The patch of target covered by this binder was mostly helical, with exposed aromatic side chains flanked by lysines and histidines. It belonged to the phosphotransferase KptA/Tpt1 from Planctomycetia, and the binder was a three-helix miniprotein of 81 residues.

Target sequence: MNKRLTKISKYLSFVLKHHPEAIGISLDPYGYVNIEELVKSANASGKSITTEQVYQVVAESEEQRFALSDDRLRIRAV

Starting binder: SRYRVMLLRWAIQFYDEFVDEDPEFEEIEIADLVYAIRDELNALARGLASGSISEKEAKKQLRKAVKAGLKELAKELKAAQ

Modelled complex:
């Protein structure tokens, strides 16, 4: 996983595991959030990430730090 | 707390800036930094809520705390090697 994707991975892990409120999102009871909402909220808070990069992070993570919902529209930290 | 959210956003921003500028900090995760400076974050949040410190001054102090925290964690990583 390249350096840019690694930084996105660490950022997403921090937000989803510990501080979704830092970007104004709420997780459902199972820890999921909509990926488009996540990207929009992160970018509103000063990041510059895309939905494609989020999917790349999930696919390329060596330790499976994230899981997608069955419809692939939502993400959670593992 | 509204102030804690604002401080967390600033801490993430400063972390990103410092890590981008100095490879010494690349191995430090944001979660470890936030934990290391948690007392400073809490003190700044209390000062903002009481009005004893302005947002401008709290941002300035937070930037210094983030940089100092990164330096201390980097020193600890080197000592553990």
């Amino acid at each position: 996983m390249n350096k840019r994707l690694t930084k996105i991975s660490k950022y997403l892990s921090f937000v989803l595991k510990h501080h979704p409120e830092a970007i104004g999102i709420s997780l459902d009871p199972y820890g999921y959030v909509n990926i488009e909402e996540l990207v929009k909220s992160a970018n509103a808070s000063g990041k510059s990430i895309t939905t494609e990069q989020v999917y790349q992070v999930v696919a390329e993570s060596e330790e499976q730090r994230f899981a997608l919902s069955d419809d692939r529209l939502r993400i959670r930290a593992v | 707390s509204r102030y804690r959210v604002m401080l967390l956003r600033w801490a993430i921003q400063f972390y990103d800036e410092f890590v981008d500028e100095d490879p010494e900090f690349e191995e430090i995760e944001i979660a470890d930094l936030v934990y290391a400076i948690r007392d400073e974050l809490n003190a700044l949040a209390r000062g903002l809520a009481s009005g004893s410190i302005s947002e401008k001054e709290a941002k300035k102090q937070l930037r210094k705390a983030v940089k100092a925290g990164l330096k201390e964690l980097a020193k600890e990583l080197k000592a553990a090697q």

The binder met the target through its first two helices and the loop between them. Each variant was made from the best design so far, the incumbent, and compared with it. Nothing was measured: the structures were generated by a model, and effects on binding were predicted by evaluating their interfaces.

The first variant changed the binder's Arg9 to Trp and Ile30 to Phe. Arg9, in helix 1, had hydrogen-bonded to the backbone of the target's Ala22, while Ile30, in helix 2, had rested on the target's Phe14. The pair was predicted to destabilize the complex severely, and no reliable binding arrangement emerged. Either ring might have been too bulky for its site.

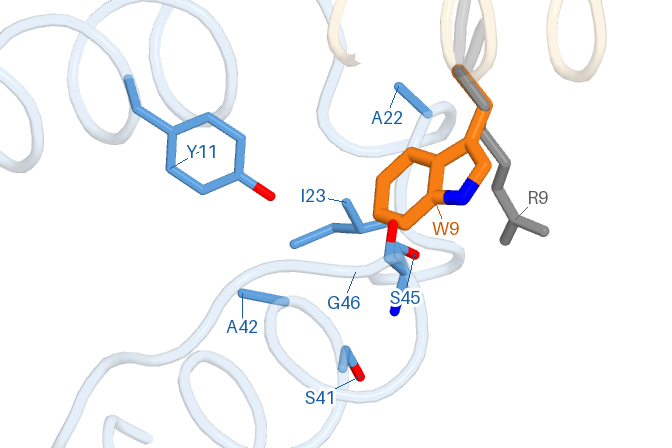
Arg9 to Trp, laid onto the earlier design's pose, with the old side chain gray, the new one orange and target residues, including Ala22 and Ser45, blue. Dashes in these pictures mark polar contacts in a single prediction; only those that persist from model to model count as bonds in the text.

Changing Arg9 to Val on its own replaced the same hydrogen-bond donor with a small hydrophobic group. Predicted binding stayed about level, and the starting design remained the incumbent. Valine only grazed the target's Ala22 and Ser45, suggesting that the hydrogen bond was dispensable.

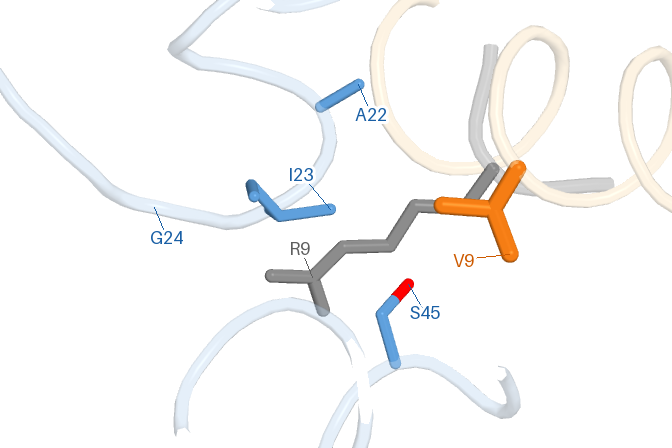
Arg9 to Val, with the target's Ala22, Ile23, Gly24 and Ser45.

Next came Glu29 to Trp in the loop and Val34 to Met in helix 2, where the old residues had touched the target's Lys10 and Phe14, respectively. This was expected neither to help nor to hurt, and was set aside. Both contacts survived, Trp29 also reached the target's Arg65, and the binder's Leu8 picked up the target's Ala22. The added contact apparently brought no net benefit.

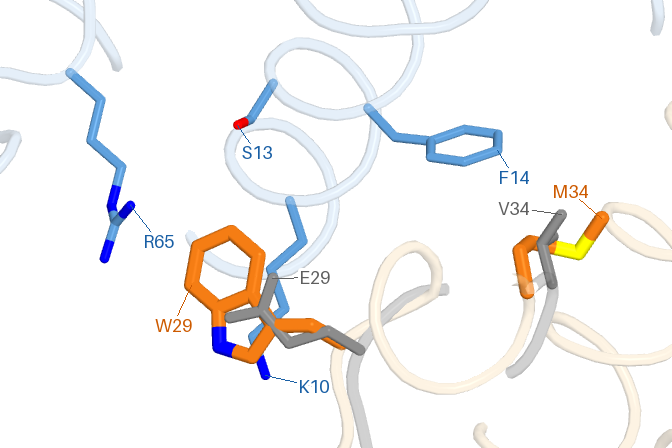
Glu29 to Trp and Val34 to Met, with the target's Lys10, Phe14 and Arg65.

Gln61 to Lys altered a helix 3 residue that had no steady contact with the target. The predicted stability of the complex hardly moved, so the edit was dropped. Lysine found no partner on the target either, which probably explained the indifference.

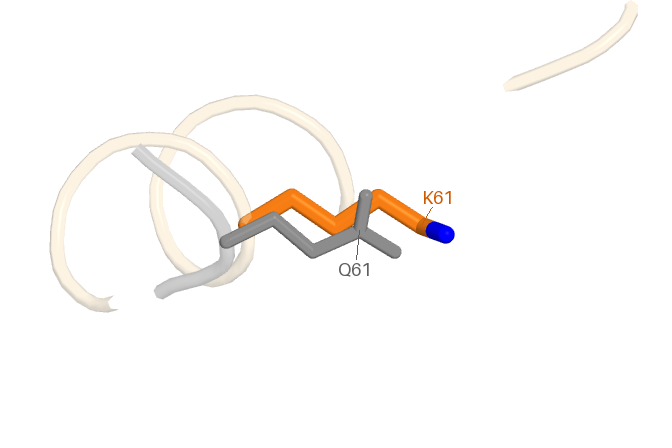
Gln61 to Lys, with no target residue close enough to draw.

Another variant combined Glu26 to Asn with Ile30 to Val. Glu26 had formed a salt bridge from the loop to the target's Lys3, and Ile30 had leaned on its Phe14. Together the edits were predicted to diminish binding sharply, leaving the binder without a dependable placement. Asparagine lacks the charge for a salt bridge and valine offers less hydrophobic surface, so either loss could have mattered.

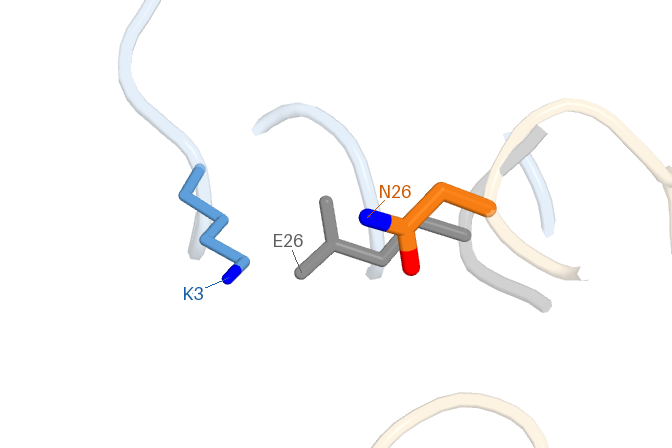
Glu26 to Asn, with the target's Lys3.

Arg2 to Lys and Ala45 to Val changed positions in helices 1 and 2, neither in regular touch with the target. The prediction was essentially unchanged, and the incumbent stayed. The new side chains also made no lasting contact, and the fold seemed to accommodate both.

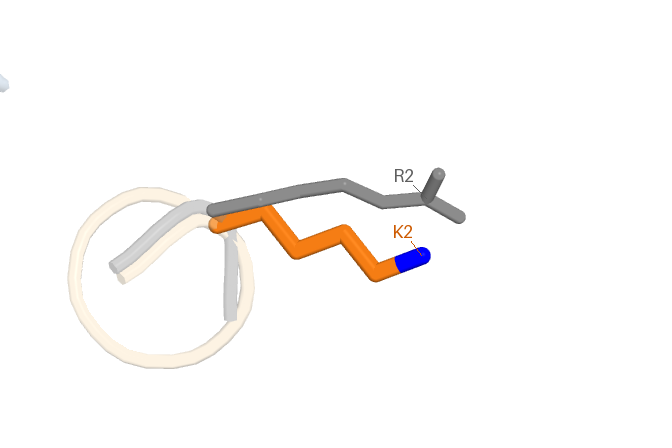
Arg2 to Lys, with no target residue within drawing range.

Ile12 to Thr was then paired with Val34 to Met. From helix 1, Ile12 had nestled against the target's Tyr11 and Phe14, sharing the latter with Val34. This variant was expected to hurt badly and yielded no trustworthy pose. Because Met34 had been tolerated in another pairing, suspicion fell on threonine, a smaller and more polar cover for two aromatic rings, though it was never tried alone.

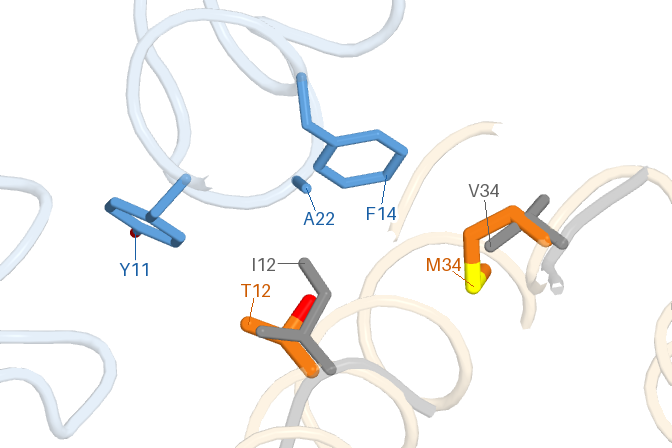
Ile12 to Thr and Val34 to Met, with the target's Tyr11, Phe14 and Ala22.

Near the start of helix 1, Arg4 to Phe accompanied Val5 to Asn. Arg4 had lacked a steady target partner, and Val5 had touched the target's Glu21. The combination was predicted to boost binding and became the incumbent. Asn5 hydrogen-bonded to the backbone of the target's Glu21 and lay against both Glu21 and Ala22, while Phe4 brushed its His19. The binder's Leu8 and Arg9 also gained contact with the target's Ala22 and Ser45, respectively. An amide plausibly suited this exposed backbone better than valine, although the two edits could not be credited separately.

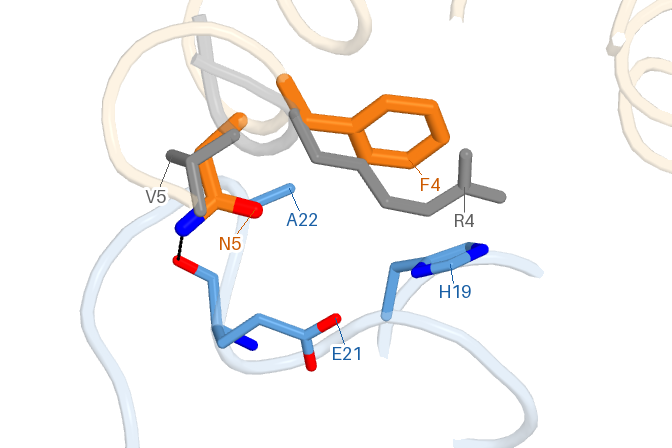
Val5 to Asn and Arg4 to Phe, with the target's His19, Glu21 and Ala22.

On that background, Asp20 to Glu lengthened a helix 1 side chain that had formed a salt bridge with the target's Lys7. The edit was predicted to destabilize the complex greatly, and the binder could no longer be placed with confidence. Since the charge was preserved, geometry was the likely issue: one extra methylene may have put the carboxylate in an unsuitable position.

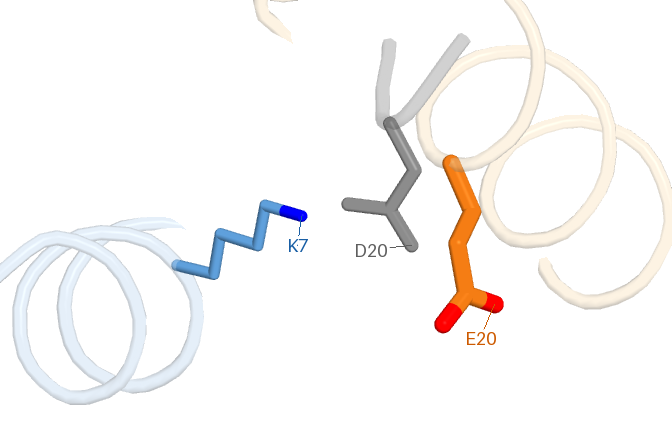
Asp20 to Glu, with the target's Lys7.

Glu26 to Gln came together with Ala31 to Val. In the incumbent, Glu26 had made a salt bridge to the target's Lys3 and a backbone hydrogen bond to its Lys10, while Ala31 in helix 2 had sat against its Phe14. Predicted binding fell steeply, with no convincing pose to inspect. The cause could have been the lost charge, crowding by the branched valine, or both.

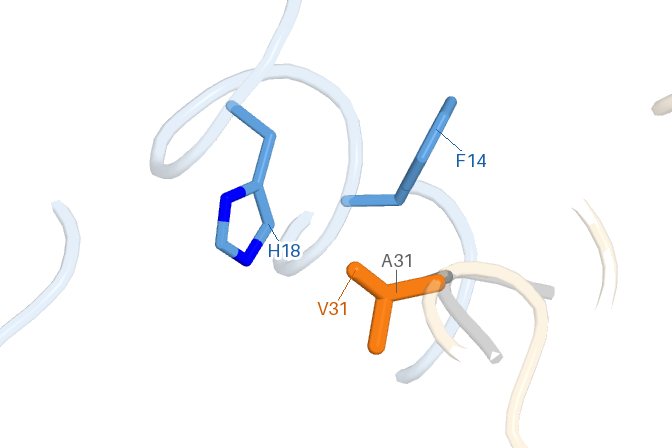
Ala31 to Val, with the target's Phe14 and His18.

The same Lys3 partner was edited again in Glu26 to Asp, alongside Lys75 to Arg at a helix 3 position outside the interface. These edits were expected to help, and both were carried forward. Asp26 kept the salt bridge and backbone hydrogen bond, and Arg75 stayed off the target. Elsewhere, the binder's Val19 gained a backbone hydrogen bond to the target's Lys3, Glu29 a salt bridge to its Arg65, and Ile30 contact with its Tyr11. The shorter acid may have let the loop settle more snugly, but a contribution from Arg75 could not be excluded.

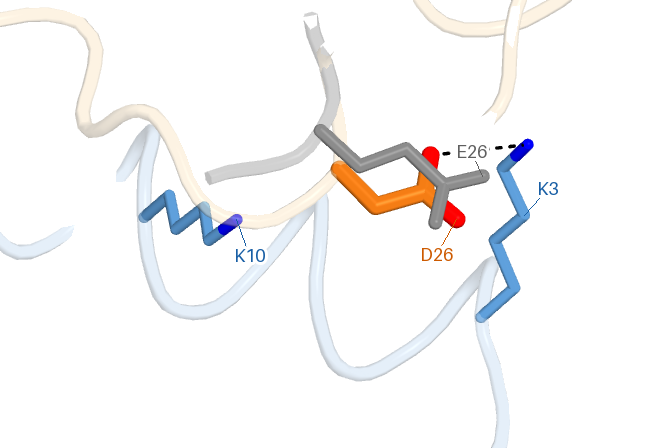
Glu26 to Asp, with the target's Lys3 and Lys10.

Glu24 to Asp in the loop and Lys67 to Arg in helix 3 replaced two residues with no consistent target contact. The pair was predicted to stabilize the complex, making this variant the incumbent. Neither new residue engaged the target steadily, so the contacts did not explain the gain.

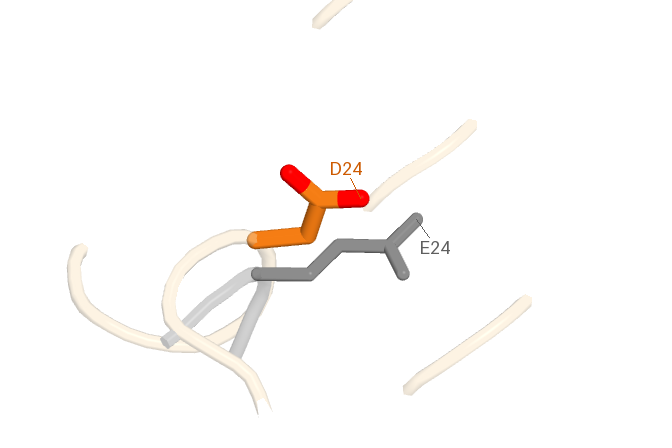
Glu24 to Asp, with no target residue near enough to show.

The following variant carried Asn5 to Tyr and Asp16 to Glu, both in helix 1. Asn5 had bonded to the backbone of the target's Glu21, and Asp16 had touched its Lys7 while forming a salt bridge with its Lys47. The edits were expected to hurt and were not kept. Tyr5 still hydrogen-bonded to Glu21, though no longer to its backbone, and Glu16 retained both partners. The binder's Tyr15 and Ile30 gained contacts with the target's Lys10, but Glu29 lost touch with that lysine, Leu8 with Ala22, and Val19 gave up its bond to Lys3. The longer side chains may have nudged the binder into a poorer overall fit.

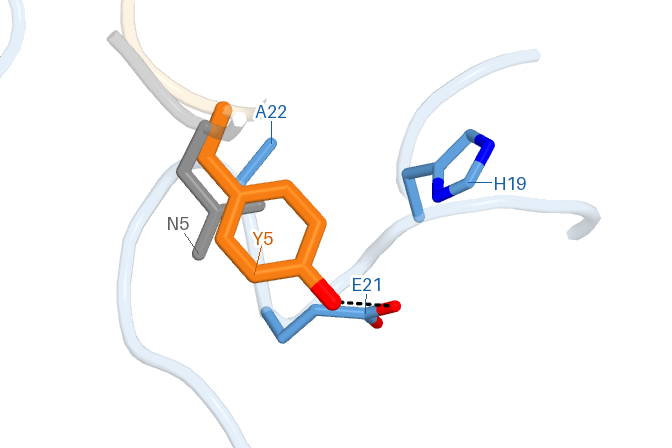
Asn5 to Tyr, with the target's His19, Glu21 and Ala22.

Also in helix 1, Leu8 to Tyr was tried with Tyr15 to Arg. Leu8 had fitted against the target's His19 and Ala22, whereas Tyr15 had only skimmed its Lys10. Binding was predicted to diminish drastically, and no clear pose was found. Tyrosine may have overfilled the leucine's space, and arginine would have brought positive charge close to a lysine.

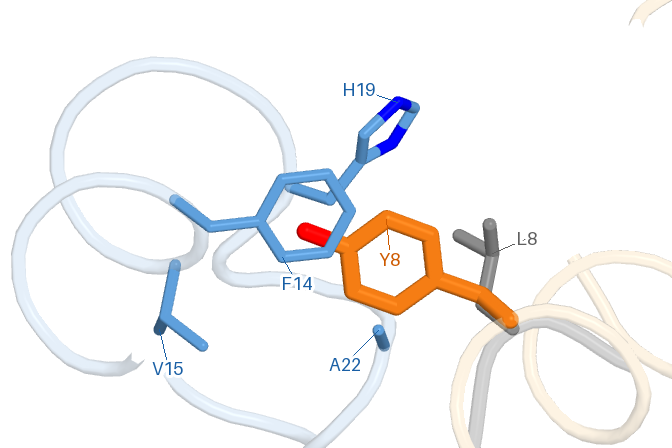
Leu8 to Tyr, laid onto the earlier design's pose, with the target's Phe14, Val15, His19 and Ala22.

Leu8 to Lys and Ile30 to Phe replaced that same leucine and the isoleucine that by then spanned the target's Tyr11 and Phe14. This pairing was expected to hurt severely, and the binder's position became uncertain. Burying a charge at position 8 was one plausible cost. Phe30 had now appeared in two strongly disfavored variants, though always with another edit.

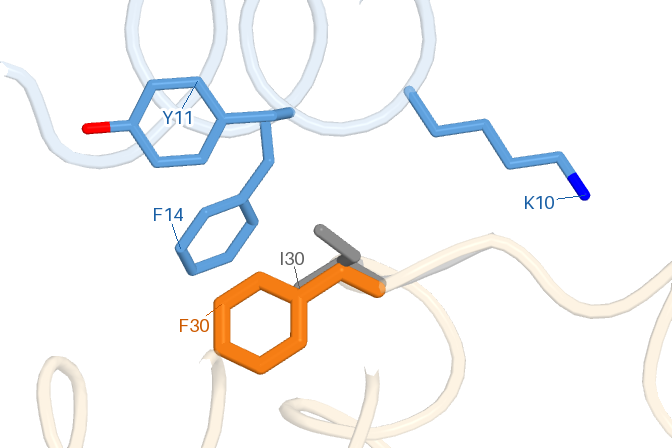
Ile30 to Phe, laid onto the earlier design's pose, with the target's Lys10, Tyr11 and Phe14.

Asp20 to Gln and Ala31 to Tyr changed the acid paired with the target's Lys7 and an alanine lightly touching its Phe14 and His18. A large destabilization was predicted, without a credible arrangement of the complex. Glutamine could not supply the salt bridge, and tyrosine probably needed more room than the alanine's site offered.

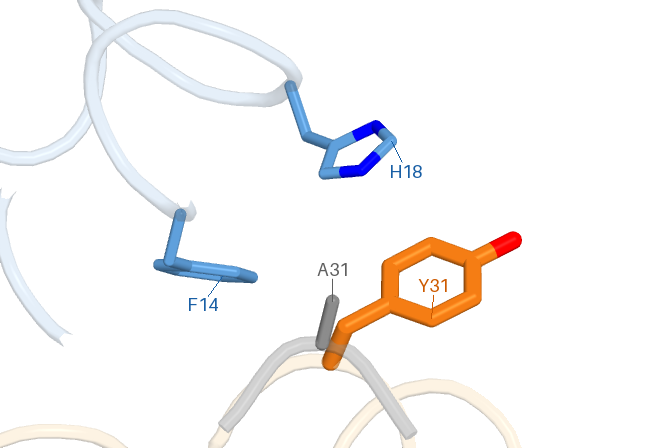
Ala31 to Tyr, with the target's Phe14 and His18.

Asp16 to His was combined with Glu27 to Leu. Asp16 had engaged the target's Lys7 and Lys47, and Glu27 in the loop had made glancing contact with its Lys10. The variant was predicted to diminish binding greatly and gave no reliable pose. Removing two acids likely weakened the attraction to this lysine-rich surface.

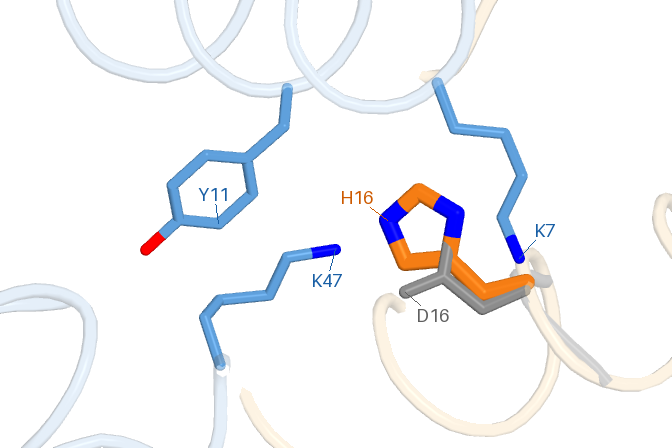
Asp16 to His, laid onto the earlier design's pose, with the target's Lys7, Tyr11 and Lys47.

Tyr15 to Phe removed the hydroxyl from a ring that had just reached the target's Lys10. This single edit was predicted to boost binding and was kept. Phe15 sat more fully against Lys10, which also gained contact with the binder's Ile30 while losing Glu29, and the binder's Leu8 reached the target's Phe14. Lysine has a long hydrocarbon stem beneath its charged tip, and a purely nonpolar ring may have settled along it more easily.

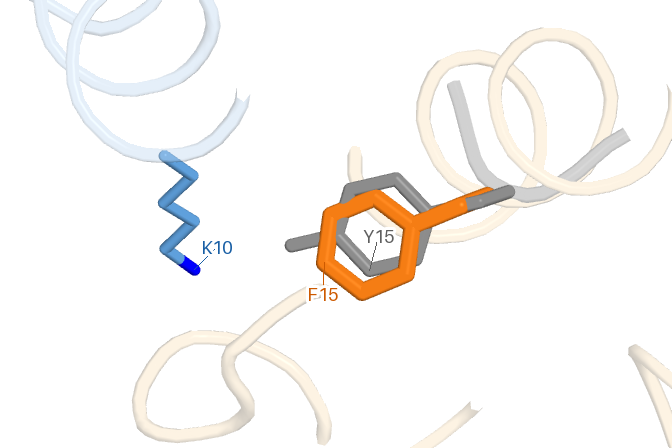
Tyr15 to Phe, with the target's Lys10.

That variant was the best overall, with a confidently modelled interface and far better predicted binding than the start. It carried Arg4 to Phe, Val5 to Asn, Tyr15 to Phe, Glu24 to Asp, Glu26 to Asp, Lys67 to Arg and Lys75 to Arg.

Final binder: SRYFNMLLRWAIQFFDEFVDEDPDFDEIEIADLVYAIRDELNALARGLASGSISEKEAKKQLRKAVRAGLKELARELKAAQ

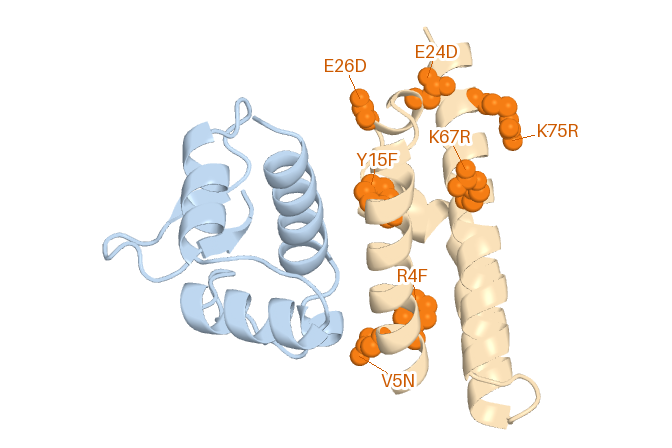
The whole final complex, with the target pale blue, the binder pale orange and side chains that differ from the start as orange spheres.

For this target, the predictions favored an aliphatic center, with the binder's Leu8, Ile12, Ile30 and Val34 gathered around the target's Phe14 and the two isoleucines also covering its Tyr11. Variants that changed position 8, 12 or 30, or enlarged Ala31, all fared much worse, although each carried a second edit. Position 34 accepted methionine in one pairing, and position 9 tolerated valine.

Around that center, the predictions favored short acids facing the target's lysines: Asp16 for Lys47, Asp20 for Lys7 and Asp26 for Lys3. The evidence was clearest at position 20, where even glutamate was strongly disfavored. They also preferred phenylalanine at position 15 against the target's Lys10, and Asn5, introduced with Phe4, beside the backbone of its Glu21. The changes to avoid, by these predictions, were neutralizing those acids, lengthening Asp20, and putting polar groups or large rings into the aliphatic center.